# Fitting a nanobody to the acidic surface of ArdA

How can a binder satisfy a surface where carboxylates lie beside aromatic rings and positively charged arginines? Charged groups need partners when they lose their water, while rings need close, nonpolar company. This is the problem posed by a site on ArdA, an antirestriction protein from Gammaproteobacteria. All structures here are computed, and each binding verdict comes from assessing a modelled interface, not from a measurement.

Target sequence: MPNHDRFECQTAIDSDAILHYEGFPGNMASECHINWAWVEGFRRARDEGFRRARDEGCEEAYRLWVDDTGETDFDTFRDAWWGEADSEEAFAVEFVSDTGLLADVPETVALYFDYEAYARDLFLDSFTFIDGHVFRR

Starting nanobody: EVQLVESGGGVVQPGRSLRLSCAASGFTLSKRRISWVRQAPGKGLEWIGDIISGSSISYNPSLKSLVTISRDDSTNTLYLQMNSLRAEDTAIYYCAKGGGGDLDYLGLWGKGTLVTVSS

Residues are numbered sequentially along each chain, not by an antibody scheme. Target residues are marked as such, and all others belong to the nanobody, whose binding loops are CDR1, CDR2 and CDR3. Each mutant is built on and compared with the baseline, the best design so far.

## The CDR2 loop

How does predicted affinity change with I52W?

Prediction: It falls sharply. I52 rests against target R78 and W81, whereas the tryptophan mutant cannot be placed reliably on ArdA. The indole may be too bulky for a space that suits isoleucine.

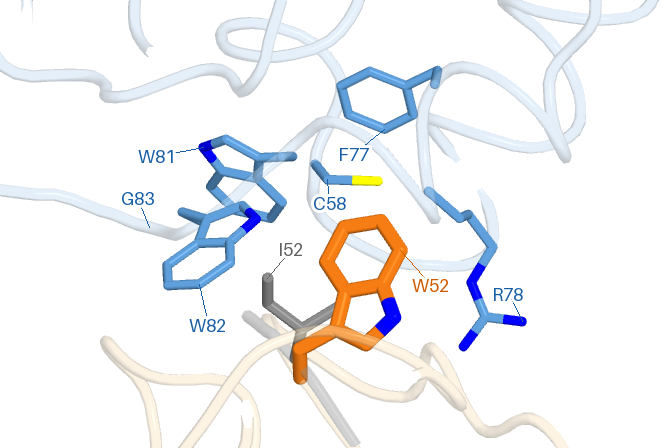
I52W beside target F77, R78 and W81, with the old side chain gray, the new one orange and target residues blue. In every panel, a dashed line is a polar contact in that particular model; a bond that most other predictions lack is treated as absent in the text.

Should we expect S55G to boost binding?

Prediction: No, expect a large decline. S55 makes a backbone-to-backbone hydrogen bond with target E56, but glycine keeps no steady contact. The backbone bond from K31 to target E84 also goes, although L108 gains one with target D98. Glycine has the same backbone groups as serine, so its extra flexibility may be what unsettles the loop.

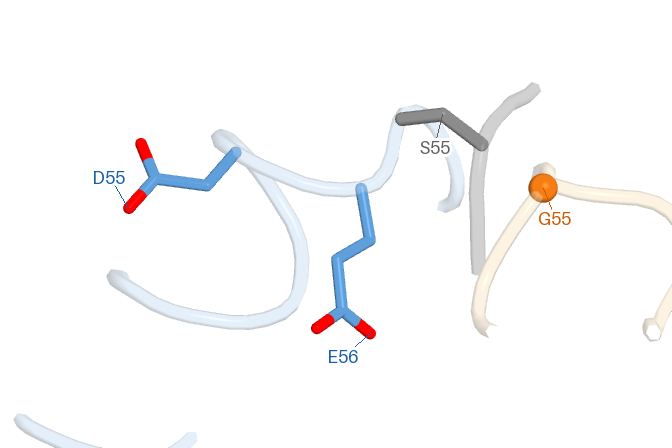
S55G beside target D55 and E56.

Is the I52R, S53M, S56M mutant predicted to bind more tightly than the baseline?

Prediction: No, much less tightly. In the baseline, I52 and S53 lie against target W81, and S56 hydrogen-bonds to target E56 and R78. The mutant has no dependable binding geometry. Losing the S56 hydroxyl or bringing a positive charge near target R78 could be responsible, but the effects cannot be separated.

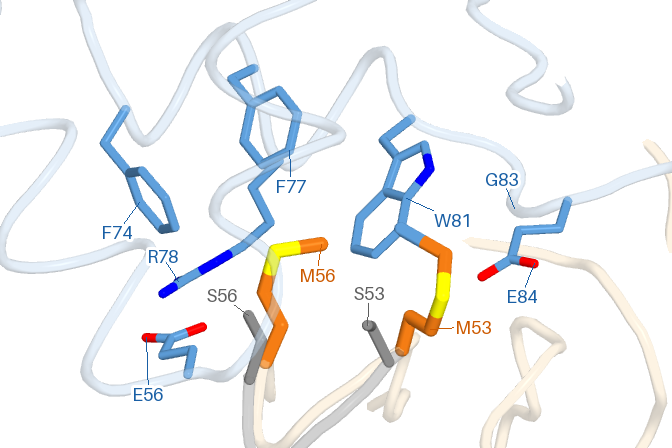
S56M and S53M among target E56, F77, R78 and W81.

## Charged positions in CDR3 and CDR1

What happens to predicted affinity with K97Y?

Prediction: It drops steeply. K97 forms salt bridges with target E94 and D98. Tyrosine instead packs against target W82, F95, D98 and T99, and the nanobody shifts. R32 gains a bridge to target D98, but hydrogen bonds to target E84 and R78 disappear. Aromatic packing seems a poor substitute for a positive charge beside these two acids.

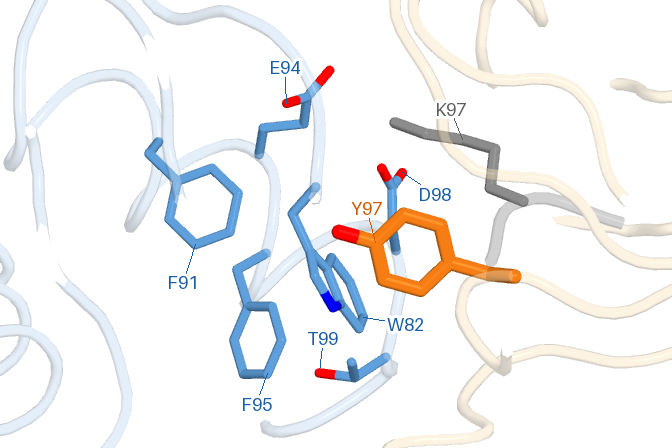
K97Y near target W82, E94, F95, D98 and T99.

Is R33W likely to strengthen binding?

Prediction: No, expect it to weaken greatly. R33 hydrogen-bonds to the backbone of target R78 and W81, despite the like charge of that target arginine. With tryptophan, no convincing complex emerges. A rigid indole with one donor probably cannot reproduce the bonds of a flexible arginine.

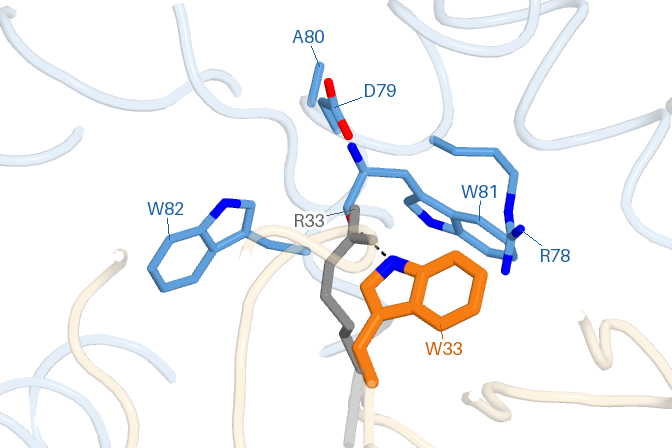
R33W beside target R78, D79, W81 and W82.

Does the R32A, R33L, S55D mutant bind more tightly in the model?

Prediction: No, far less tightly. The replacements remove the R32 side chain, which engages target E84 and E94, and the R33 donors that reach the target backbone. They also put an acid where S55 meets target E56. Any of these could contribute, and the mutant's placement is too uncertain to say which.

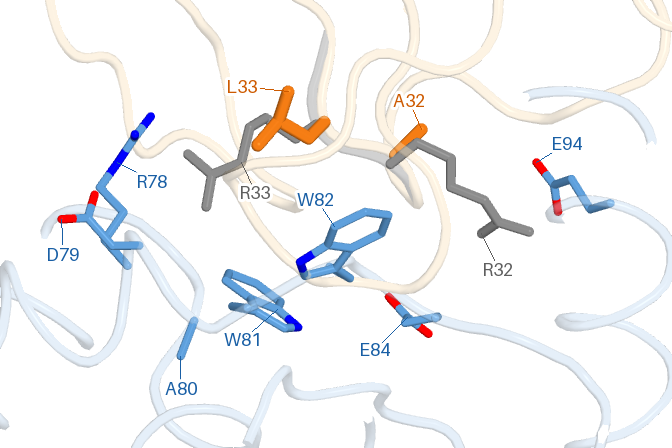
R33L and R32A laid onto the earlier design's pose, near target R78, W81, E84 and E94.

How does predicted affinity respond to K31R with R32Y?

Prediction: It rises. R31 keeps the lysine's backbone bond and packing with target E84 and adds salt bridges to target E84 and D86, plausibly because its broad guanidinium can span both acids. Y32 hydrogen-bonds to target E94, replacing the arginine's bridge there and giving up its bond to target E84. Elsewhere, R33 gains a backbone bond to target W82 and D102 pairs with target R136, while K97 loses its bridge to target E94. Neither replacement can be credited alone, and both enter the baseline.

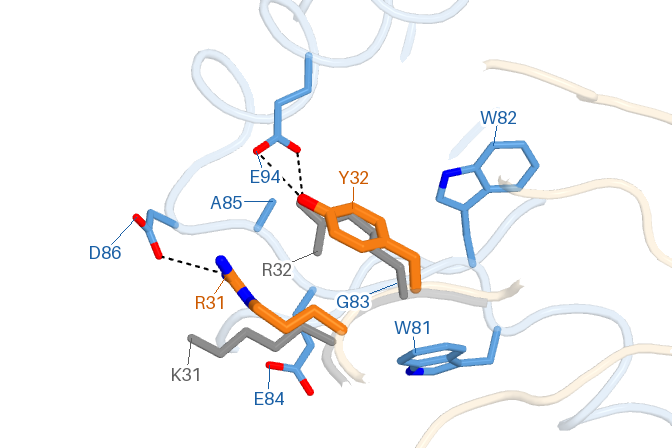
K31R and R32Y with target E84, D86 and E94.

## Around the target's tryptophans

Should we expect a boost in binding from I52Y?

Prediction: No, a steep decline is likely. In this baseline, I52 nestles against target F77, R78 and W81. Tyrosine, like tryptophan before it, leaves the nanobody without a reliable placement. Together these single replacements suggest that the spot, though lined with rings, lacks room for another.

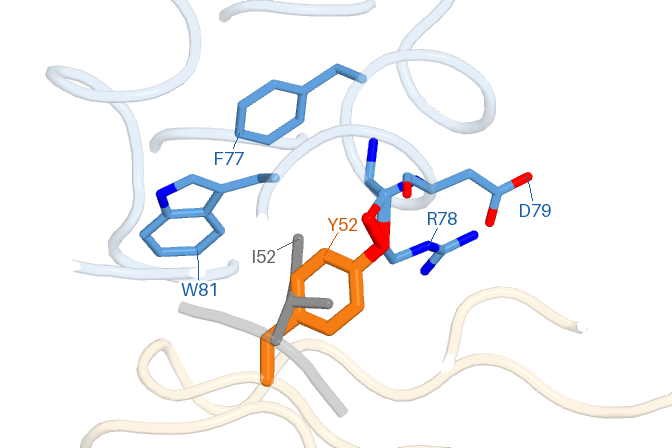
I52Y beside target F77, R78 and W81.

Is tighter binding predicted for the I52S, K97D mutant?

Prediction: No, much weaker binding. Serine offers little of the nonpolar surface that I52 presents to target F77 and W81, and aspartate reverses the charge that pairs with target D98. Lost packing and repulsion are both plausible causes, but the model settles on no trustworthy complex.

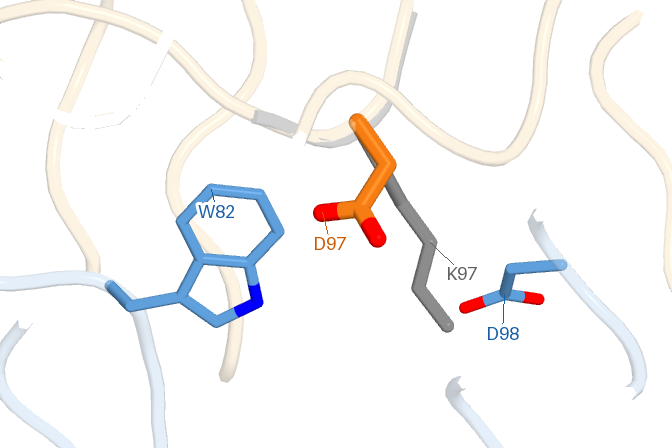
K97D laid onto the earlier design's pose, near target W82 and D98.

What do I34M, G101R and L106G together do to predicted affinity?

Prediction: They raise it. G101 has no lasting contact, whereas R101 packs against target D79 and forms a salt bridge with it. Position 34 has no steady target partner before or after, and position 106 only grazes the surface around target W82. D104 gains a bridge to target R136, while Y105 loses its packing against target W82 and F127. The new charge pairs are a reasonable explanation, though no replacement is isolated. All three are carried forward.

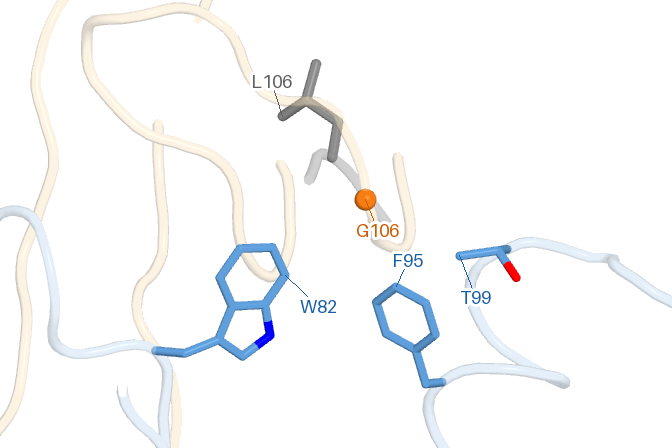
L106G near target W82, F95 and T99.

## Salt bridges across the loops

Is R31H likely to improve binding?

Prediction: No, expect a large loss. Histidine preserves the backbone bond and packing with target E84 but lacks the bridges to target E84 and D86. Being shorter than arginine and mostly neutral, it probably complements this acidic patch poorly.

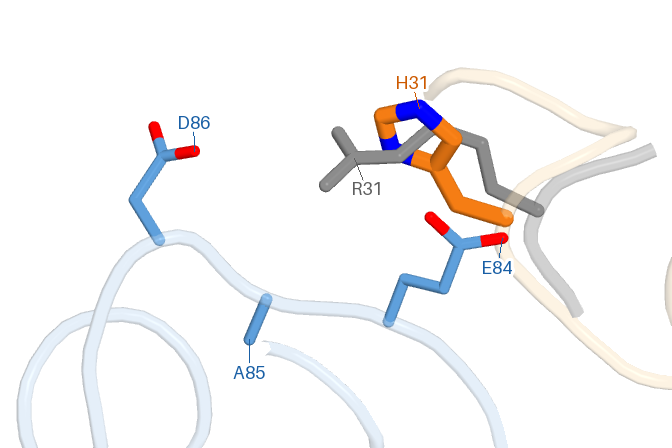
R31H beside target E84, A85 and D86.

Is the D50E, G99N mutant expected to hold ArdA more tightly than the baseline does?

Prediction: No, far less tightly. D50 forms a salt bridge with target R78, and G99 just brushes target W82. The mutant yields no credible arrangement. Glutamate keeps the charge but may be too long for the pairing, or asparagine may disturb CDR3.

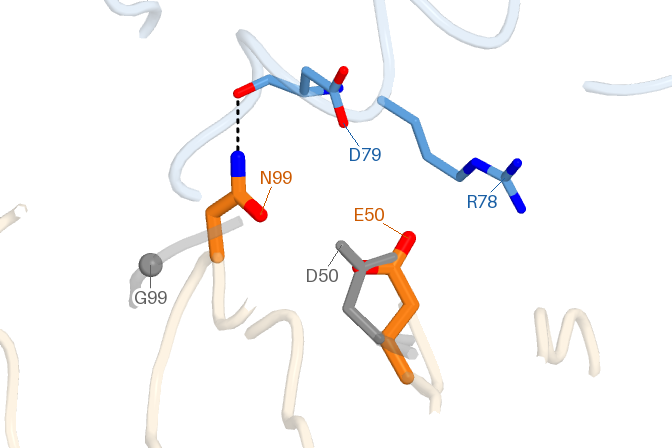
D50E and G99N with target R78 and D79.

Where does predicted affinity go with S55D, S58V and D104E?

Prediction: It goes down sharply. In the baseline, S55 bonds to the backbone of target E56, S58 lightly touches target R78, and D104 pairs with target R136. The mutant's contacts cannot be assigned with confidence. Both mutants containing S55D fare badly, which is consistent with repulsion from target E56, but neither tests it alone.

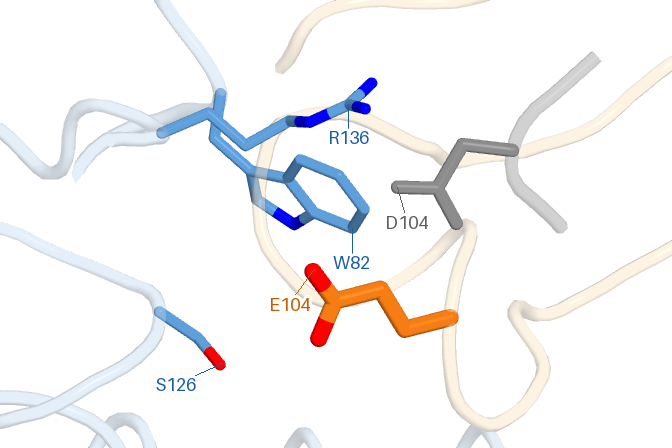
D104E laid onto the earlier design's pose, near target W82, S126 and R136.

## Loop shape and the edges of the interface

Should we expect G99V to boost binding?

Prediction: Yes, a boost is likely. Its own contacts do not explain why, since glycine only skims target W82 and valine has no steady partner. Elsewhere, Y32 gains packing against target W82 and E94, and K97 recovers its bridge to target E94, while R33 loses some packing and D104 its bridge to target R136. Valine may act indirectly by restricting the shape of CDR3. G99V joins the baseline.

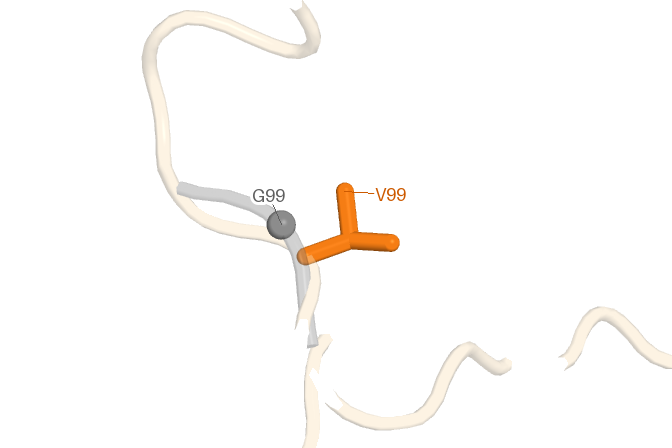
G99V, with no target residue close enough to be drawn.

Does the S53Y, S55H, Y105I mutant bind more tightly in the model?

Prediction: No, about as tightly. Y53 keeps the contact with target W81, extends to target C58, A61 and H133, and hydrogen-bonds to target E60. H55 retains the backbone bond to target E56 and adds a bond to the backbone of target D55. I105 meets target F95, F127 and R136, where Y105 has no steady contact. The extra contacts bring no clear gain, perhaps because burying polar groups has its own cost. The baseline is unchanged.

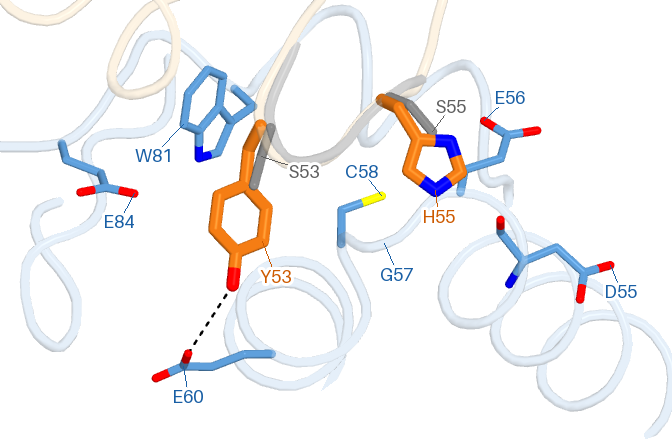
S53Y and S55H near target D55, E56, C58, E60 and W81.

How does predicted affinity change with R31K and G107A?

Prediction: It holds about steady. Lysine keeps the backbone bond and packing with target E84 but loses the bridges to target E84 and D86. Where G107 makes only glancing contact, alanine sits against target W82, F95 and D98 and forms a backbone bond with target T99. Histidine at 31 loses the same bridges and fares much worse, so lysine's charge may still help, or A107 may compensate. Neither replacement is kept.

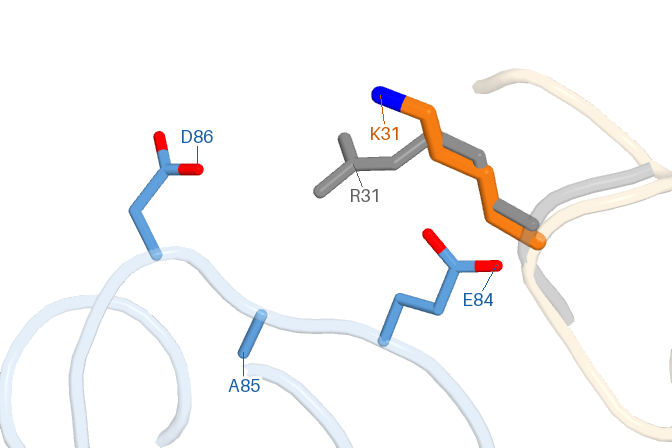
R31K beside target E84, A85 and D86.

Are I51D, S53P and G98L together likely to strengthen binding?

Prediction: No, expect a severe decline. I51 and G98 only graze target R78 and W82, respectively, while S53 lies against target W81. The mutant finds no well-defined position on ArdA. A charge at a hydrophobic position, a constraining proline or added bulk at a glycine could each distort a loop.

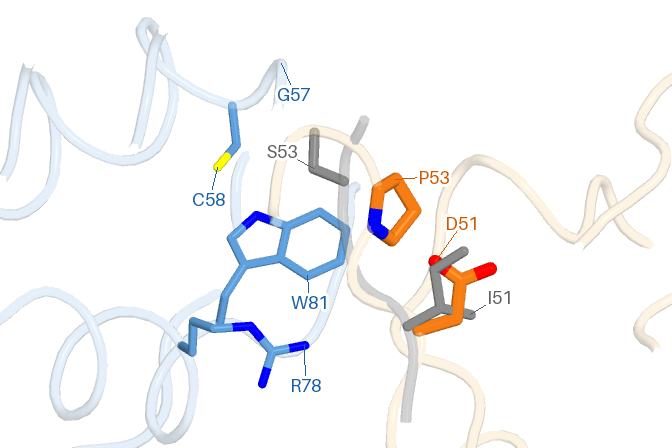
S53P and I51D laid onto the earlier design's pose, near target G57, C58, R78 and W81.

## The interface as a whole

The best design carries K31R, R32Y, I34M, G99V, G101R and L106G. It is predicted to bind far better than the starting nanobody, and its interface is modelled with confidence.

Final sequence: EVQLVESGGGVVQPGRSLRLSCAASGFTLSRYRMSWVRQAPGKGLEWIGDIISGSSISYNPSLKSLVTISRDDSTNTLYLQMNSLRAEDTAIYYCAKGVGRDLDYGGLWGKGTLVTVSS

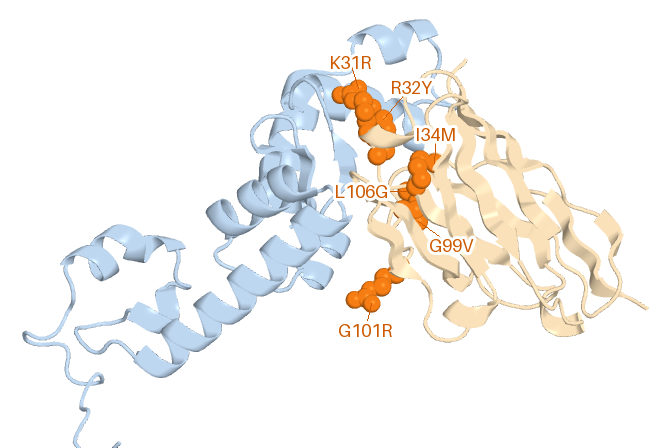
The whole final complex, with ArdA pale blue, the nanobody pale orange and side chains that differ from the start as orange spheres.

The predictions favor positive side chains facing the target's acids: R31 at target E84 and D86, K97 at target E94 and D98, and R101 at target D79. Short acids meet the target's arginines, with D50 at target R78 and D102 at target R136. Single replacements support R31 and K97, while the other pairings rest on combined changes or modelled contacts alone.

Around the aromatic residues, the favored design has a compact, branched hydrophobe at 52, an arginine at 33 that bonds to the target backbone, and a tyrosine at 32 that meets target W82 and E94. It preserves the hydrogen bonds from positions 55 and 56 to target E56, and has valine at 99, apparently for loop shape.

The predictions argue against large rings at 33, 52 and 97, histidine at 31 and glycine at 55. Acids at 55 and 97 are also suspect, though they appear only in combinations. Matched charges and well-fitting side chains seem to matter more on this surface than simply adding contacts.